Student: What is the target, and where does the binder sit?

Tutor: It is tRNA 2-thiouridine synthesizing protein D from Gammaproteobacteria. The binder, a nanobody, covers a helix near the start of the chain and the neighboring strand at its end.

Student: Here are the sequences, numbered sequentially rather than by an antibody scheme.

Target: MKYLINVSAPPSSQSSLSALRFCRALLKQEHELLRVFFYGEGVYNANSLLSPPSDENNMEQLWREFAQTHKVELVVCIAAAVRRGLLNEEEAQRYDKPASNIQAPFIVSGLGQLVEASVLADRTMTFS

Starting nanobody: EVQLVESGGGLVQAGGSLRLSCVASGITGGLKYMAWYRQPPGNERDWVATIGSGSTDYADSVKGRFTVSRDNAKNTLYLQMNSLEPEDTATYYCWDIDRDIWGQGTLVTVSS

Folding the sequences together gives this model.
Amino acid sequence: MKYLINVSAPPSSQSSLSALRFCRALLKQEHELLRVFFYGEGVYNANSLLSPPSDENNMEQLWREFAQTHKVELVVCIAAAVRRGLLNEEEAQRYDKPASNIQAPFIVSGLGQLVEASVLADRTMTFS
Amino acid sequence: EVQLVESGGGLVQAGGSLRLSCVASGITGGLKYMAWYRQPPGNERDWVATIGSGSTDYADSVKGRFTVSRDNAKNTLYLQMNSLEPEDTATYYCWDIDRDIWGQGTLVTVSS
């Protein structure tokens, strides 16, 4: 089965960690994970500057390590990210900002590419 | 301490039905993202069904025969299994994804 996982839950929400757990289980059962989309408040999971207390999960780190281990595409909605102050290098230059806070393996994409992926998936699951 | 206890397993003839229950105790905030897995004898756990906020999904091998549901008034997850086949023989586990806890399992045996 080809899965698309949508995450609109912020890193402070249990549902972001639940999304990650479900993604791990999908891959352990040899399902295909096409990509993970972050939008709405979920874009904060891509913030490389997250610095939670040591007894809390750093969700950006967990998602990054997951994607690096399993070669899964992590896609951030560009409109939702930019309006929330989350920029990769390209967008930081475009908006004349002094810094960026989205890094590989997170990539930014428009809503049109999100819609195309949803048509290709056999299963879509949203964690909010 | 949060615990999940599955029940409703047993011996059933092919073509029969069973309803499994998974009762959660010690929780606050109800059940949200939950799943059923099964472990056939001598094999690894396989995904069966997932229930989330307003959505359900099923493995192809059980789709149309199994139904997952949730009753948050009772903190209980259900799996209604119809048209059971010998290949459905397994220990069935519930998984609370949000809390990352598993039940102990309930054995389902489907005789031919």
């Amino acid at each position: 089965m080809k899965y698309l996982i949508n995450v609109s839950a912020p890193p402070s929400s249990q549902s972001s960690l639940s999304a990650l757990r479900f993604c791990r289980a999908l891959l352990k059962q040899e399902h295909e994970l096409l990509r993970v989309f972050f939008y709405g408040e979920g874009v904060y999971n891509a913030n490389s500057l997250l610095s939670p207390p040591s007894d809390e999960n750093n969700m950006e780190q967990l998602w990054r390590e997951f994607a690096q281990t399993h070669k899964v595409e992590l896609v951030v909605c560009i409109a939702a990210a930019v309006r929330r102050g989350l920029l990769n290098e390209e967008e930081a230059q475009r908006y004349d900002k002094p810094a960026s806070n989205i890094q590989a393996p997170f990539i930014v994409s428009g809503l049109g590419q999100l819609v195309e992926a949803s048509v290709l998936a056999d299963r879509t699951m949203t964690f909010s | 301490e949060v615990q999940l206890v599955e029940s409703g397993g047993g011996l059933v003839q092919a073509g029969g039905s069973l309803r499994l229950s998974c009762v959660a105790s010690g929780i606050t905030g109800g059940l949200k993202y939950m799943a059923w897995y099964r472990q056939p004898p001598g094999n690894e756990r396989d995904w069966v069904a997932t229930i989330g906020s307003g959505s359900t999904d099923y493995a192809d091998s059980v789709k149309g025969r199994f139904t997952v549901s949730r009753d948050n008034a009772k903190n209980t997850l259900y799996l209604q299994m119809n048209s059971l086949e010998p290949e459905d023989t397994a220990t069935y586990y519930c998984w609370d994804i949000d809390r990352d806890i598993w039940g102990q399992g309930t054995l389902v045996t489907v005789s031919s």

How should I read the results?

Tutor: Every structure and change in binding here is a computational prediction, not an observation. Each mutant is built on the best design so far, the reference, and compared with it. All substitutions are in the binder.

Student: Take G52A/D57E, in CDR2. G52 grazes target M125, while D57 hydrogen-bonds to target Y3 and forms a salt bridge with R123.

Tutor: The predicted effect is negative, and the starting design remains the reference. The mutant has no reliable placement on the target. Both substitutions add bulk, so crowding is possible, but either could be responsible.

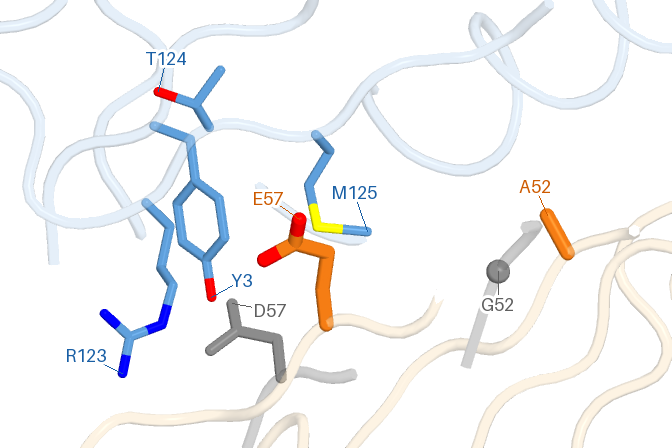
G52A/D57E near target Y3, R123 and M125, with old side chains gray, new ones orange and target residues blue. Dashes in these pictures mark polar contacts in a single prediction; the text counts only contacts that most of the models share.

Student: What about S55M/D57Q/R99T? D57 has that salt bridge, S55 brushes target M125, and R99 in CDR3 brushes target R21.

Tutor: The predicted effect is strongly positive, making this the reference. M55 lies against target M125, and Q57 rests on R123 and M125 while hydrogen-bonding to the T124 backbone. T99 still only skims R21. Binder W47 and W95 gain contacts with target M125 and F22, respectively, though binder D100 loses its salt bridge to R21. Better nonpolar packing may outweigh the lost charge pairs, but no substitution can be credited alone.

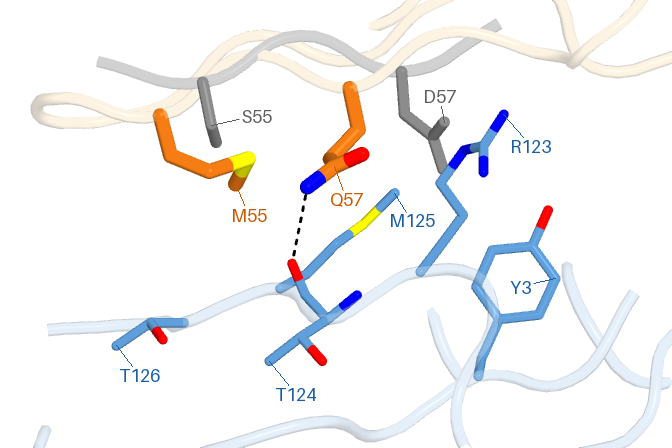
S55M and D57Q beside target R123, T124 and M125.

Student: Next is K32N/Q57D. K32, in CDR1, hydrogen-bonds to target S15 and the S128 backbone, and Q57 holds the target strand.

Tutor: This has a negative predicted effect. D57 regains the R123 salt bridge but lacks the bond to T124, and N32 hardly reaches S15. Binder Y33 also loses its bond to the target T126 backbone. The charge pair apparently cannot repay those losses.

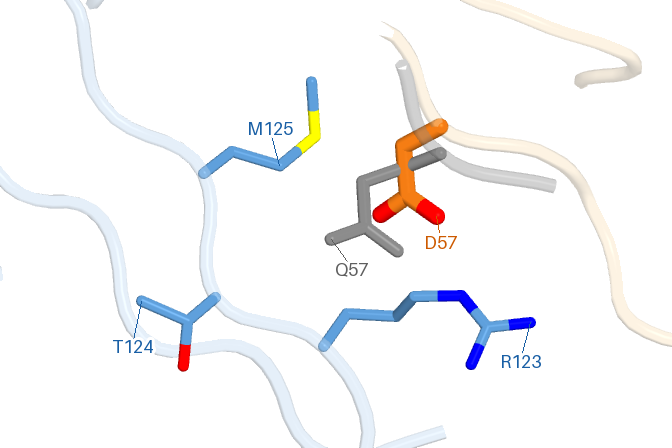
Q57D beside target R123, T124 and M125.

Student: And Y58R/I97Y? Y58 makes a backbone hydrogen bond with target R123. I97 sits against target S18 and makes a backbone bond with R21.

Tutor: The predicted effect is strongly negative, with no dependable binding position. Tyrosine may be too large against the helix, or the new arginine may be repelled by R123.

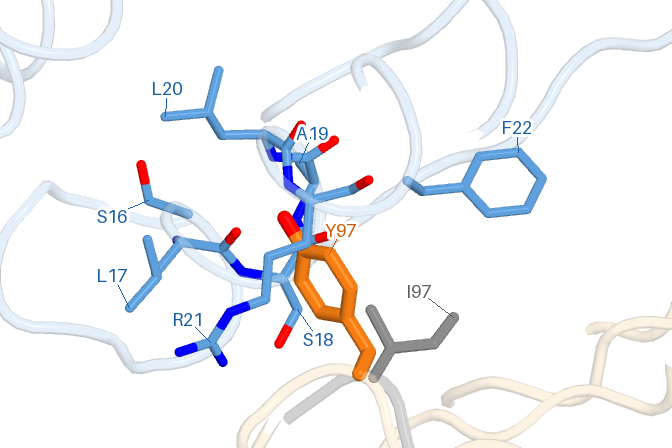
I97Y overlaid on the reference pose, near target S18, R21 and F22.

Student: How does A59Y/T99N/D100E fare? A59 is at the fringe of target R123, T99 skims R21, and D100 leans on R21.

Tutor: Its predicted effect is strongly negative. No clear complex emerges, and these modest original contacts do not explain why.

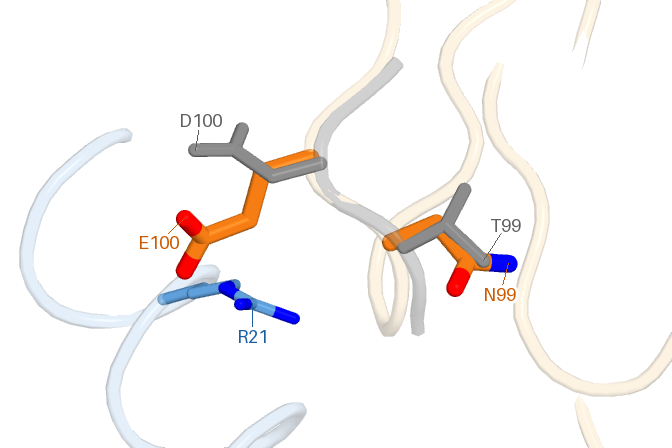
T99N and D100E overlaid on the reference pose, near target R21.

Student: Consider Y33V/T50V. Y33 hydrogen-bonds to the backbone of target T126 and S128 and lies against F127. T50 touches target F22 and M125.

Tutor: Here the predicted effect is large and negative, and the docking is uncertain. Valine has neither tyrosine's reach nor its hydroxyl, which could cost the hold on the strand. T50V keeps the size but also removes a hydroxyl.

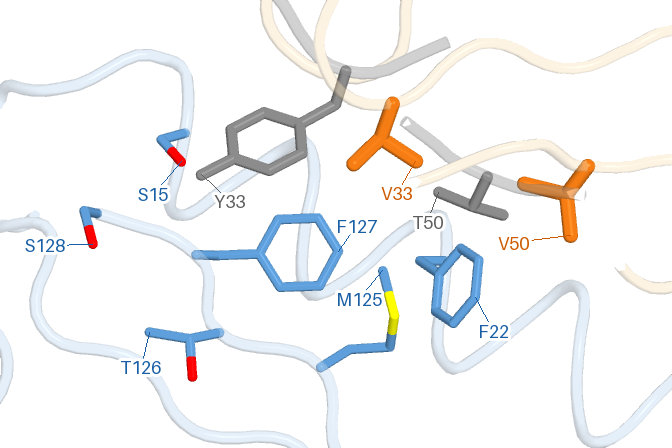
Y33V/T50V near target F22, M125, T126 and F127.

Student: What if it is Y33V/D100N, changing that tyrosine along with the aspartate resting on target R21?

Tutor: Again the predicted effect is strongly negative, without a settled pose. Y33V is the shared substitution, which casts suspicion on it, although neutralizing D100 beside an arginine could also matter.

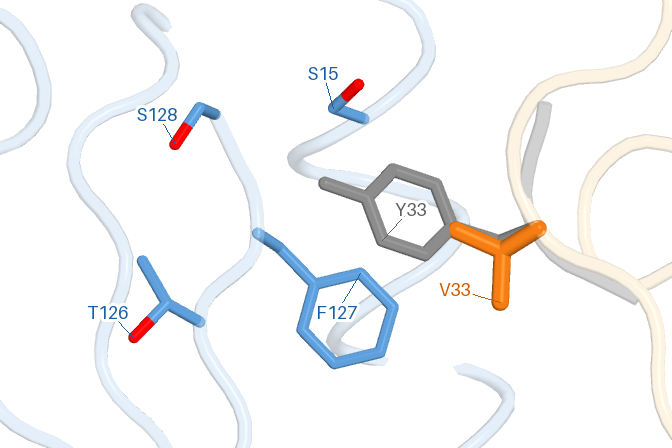
Y33V overlaid on the reference pose, near target T126, F127 and S128.

Student: Then K32E/Q57D, replacing the lysine bonded to target S15 and S128 and the glutamine bonded to T124?

Tutor: The predicted effect is strongly negative. E32 keeps no lasting contact, and D57 touches target R123 and M125 without a salt bridge. This differs from K32N/Q57D only at position 32, so glutamate fares worse there than asparagine. Perhaps the target's terminal carboxylate at S128 repels it.

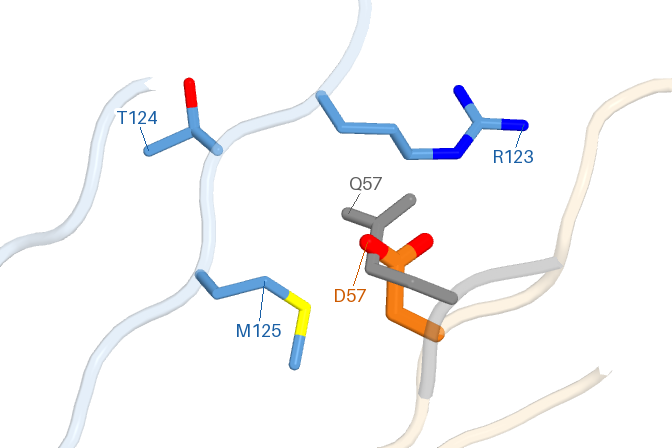
Q57D next to target R123, T124 and M125.

Student: Now Y58S/I97T/D100Y. Y58 bonds through its backbone to target R123, while I97 and D100 both meet the helix at R21.

Tutor: A large negative effect is predicted, and the binder finds no convincing position. Threonine offers the helix less nonpolar surface and tyrosine removes a charge near R21, but their roles cannot be separated from that of Y58S.

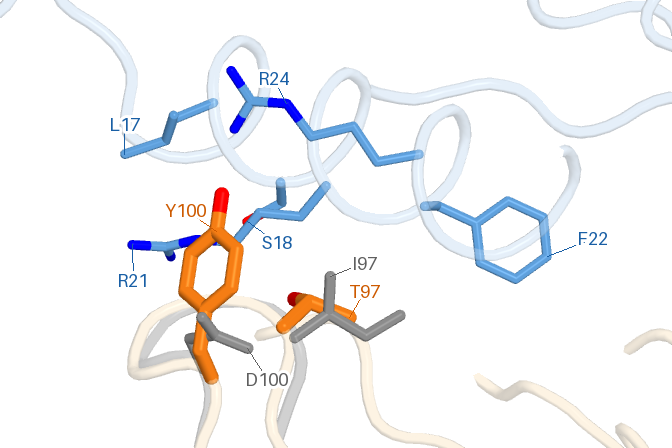
I97T and D100Y overlaid on the reference pose, near target S18, R21 and F22.

Student: What happens with K32T/Q57D/I97R? The old residues contact target S15 and S128, the strand around T124, and S18 and R21, respectively.

Tutor: The predicted effect is strongly negative, with no trustworthy arrangement to inspect. Threonine probably cannot span lysine's distance, and R97 would bring a positive charge close to target R21.

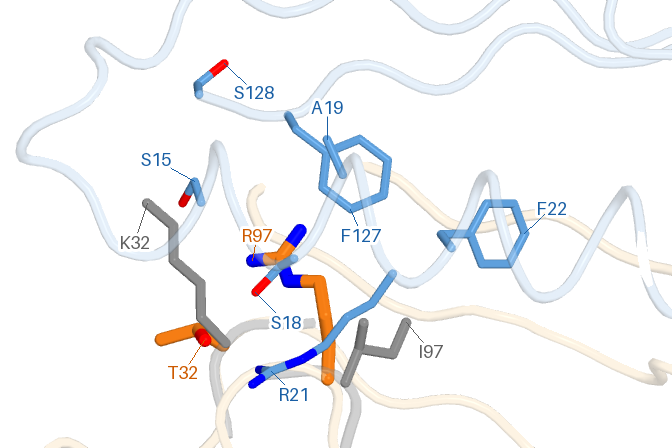
K32T and I97R overlaid on the reference pose, near target S15, S18, R21 and S128.

Student: And Y58W/I97L, at the backbone bond to target R123 and the contact with S18 and R21?

Tutor: Although both keep their chemical class, the predicted effect is strongly negative and the pose is unresolved. Isoleucine's particular branching may matter, or tryptophan may not fit at 58.

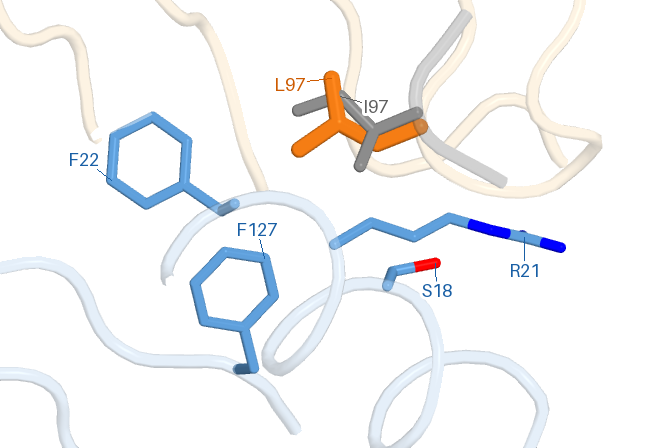
I97L near target S18, R21 and F22.

Student: Take T50Y/M55D/Q57F. All the old residues touch target M125, with T50 also on F22 and Q57 on R123 and T124.

Tutor: This gives a strongly negative predicted effect and no credible docking. The rings may overfill the space, while aspartate puts a charge beside nonpolar M125.

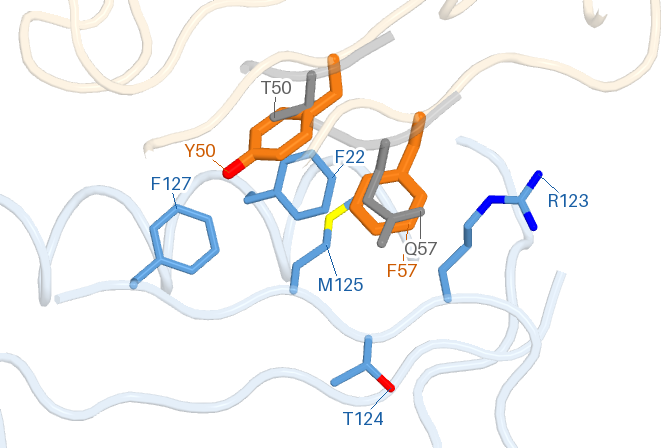
T50Y and Q57F near target F22, R123 and M125.

Student: What of Y58W/D98Q? Y58 has its bond to target R123. D98 hydrogen-bonds to target S18 and, through backbone bonds, to Q14 and R21.

Tutor: The predicted effect is strongly negative, and placement is again uncertain. A longer, neutral glutamine might disturb that network, though Y58W, seen here a second time, could be the cause.

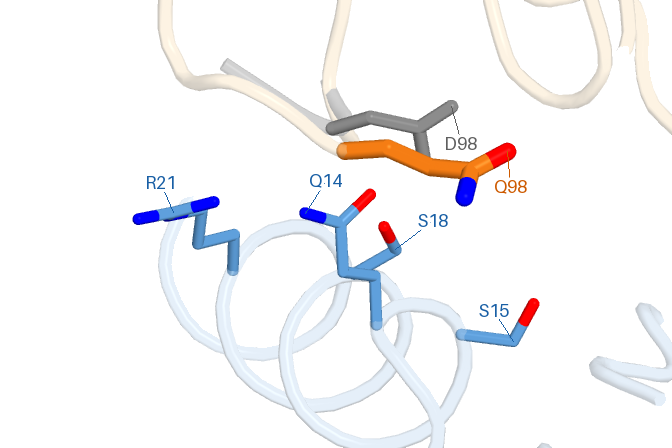
D98Q near target Q14, S18 and R21.

Student: How about M55S/Q57L? M55 lies on target M125, and Q57 contacts R123 and M125 and bonds to the T124 backbone.

Tutor: The predicted effect is positive, and this becomes the reference. S55 only grazes the strand, but L57 nestles among target Y3, F22, R123, T124 and M125. Binder W47 gives up M125 and its bond to Q29 for L26 and H31, binder K63 gains a salt bridge with target D122, and binder Y58 loses its bond to R123. Leucine probably suits this largely nonpolar hollow. With serine restored at 55, methionine there is evidently dispensable.

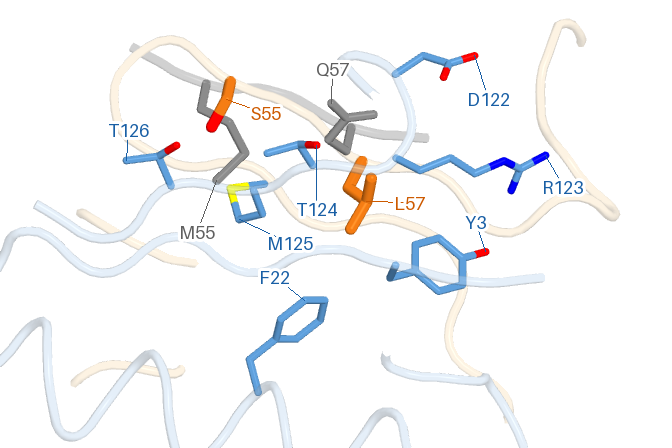
M55S/Q57L among target Y3, F22, R123, T124 and M125.

Student: Next, Y58H/D98H. Y58 now just brushes target Y3, and D98 still bonds to Q14, S18 and R21.

Tutor: The predicted effect is strongly negative. H58 brushes Y3 as before, and H98 bonds to Q14 and R21 but not S18. That points tentatively to position 98, where a small acid may suit S18 and nearby R21 better than a ring.

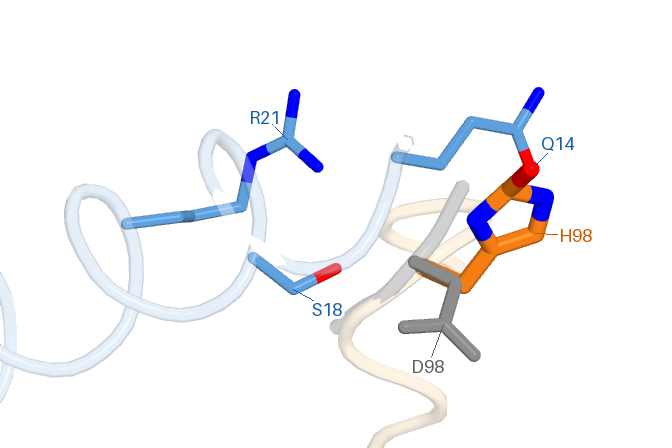
D98H beside target Q14, S18 and R21.

Student: And Y33L/D98I? Y33 holds target T126, F127 and S128, while D98 holds the helix.

Tutor: For this pair the predicted effect is large and negative, with no well-defined complex. Neither new side chain can hydrogen-bond, so both grips may weaken together.

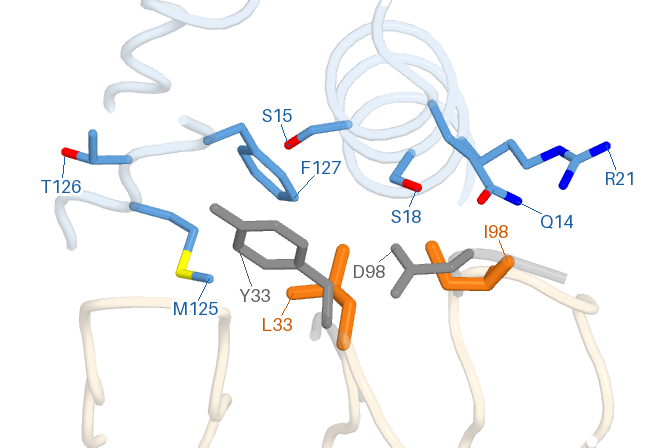
Y33L/D98I near target Q14, S18, T126 and F127.

Student: What about K32E/Y33F/G52T? K32 bonds to the target S128 backbone, Y33 holds the strand's end, and G52 grazes M125.

Tutor: The prediction is a strongly negative effect, with the pose in doubt. Phenylalanine keeps the ring without the hydroxyl, but the charge reversal and added bulk at 52 prevent a clean test of that group.

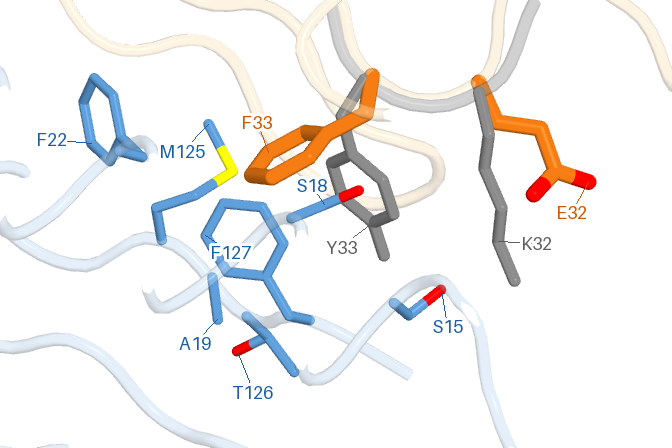
K32E and Y33F overlaid on the reference pose, near target S15, T126 and F127.

Student: Then Y33T/I51L/S55E? Y33 has the same strand contacts, I51 skims target M125, and S55 skims M125 and T126.

Tutor: The predicted effect is strongly negative, and no reliable pose appears. Threonine has a hydroxyl but is probably too short to stand in for tyrosine. The other substitutions may contribute.

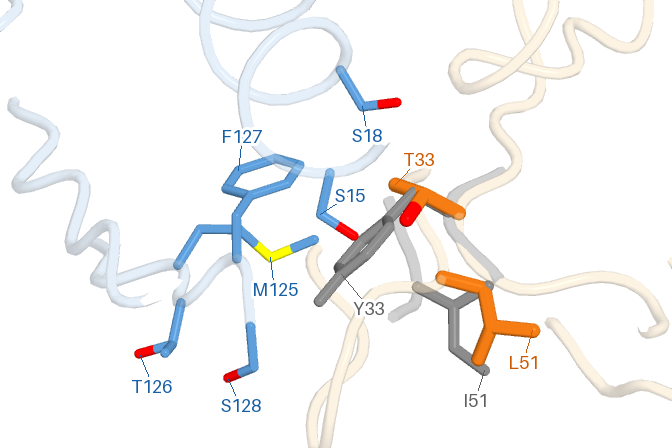
Y33T and I51L near target M125, T126, F127 and S128.

Student: Which design is best overall?

Tutor: The M55S/Q57L mutant, which differs from the start by D57L/R99T. Its predicted binding is far better than the start's, and its modelled interface is confident.

Final nanobody: EVQLVESGGGLVQAGGSLRLSCVASGITGGLKYMAWYRQPPGNERDWVATIGSGSTLYADSVKGRFTVSRDNAKNTLYLQMNSLEPEDTATYYCWDIDTDIWGQGTLVTVSS

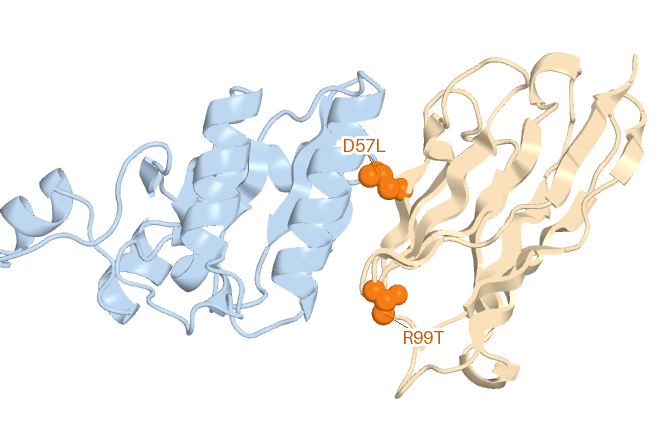
The final complex, with the target pale blue, the binder pale orange and side chains that differ from the start as orange spheres.

Student: So what does this target want from a binder?

Tutor: The predictions favor a nonpolar center around target F22 and M125, covered by leucine at binder position 57 together with W47, T50, W95 and I97. Around it they favor keeping polar anchors: K32 and Y33 on the backbone at the strand's end, D98 on the helix at Q14, S18 and R21, and D60 and K63 paired with target R123 and D122. T99 is carried along without a clear role of its own.

They disfavor acid at 32, returning to aspartate at 57, and mutants that replace Y33, Y58, I97 or D98. Since substitutions always come in groups, these are mostly warnings about combinations. The favored binder fills the hollow with a moderately sized hydrophobic side chain and preserves the hydrogen bonds at either end of the strand's last residues and along the helix.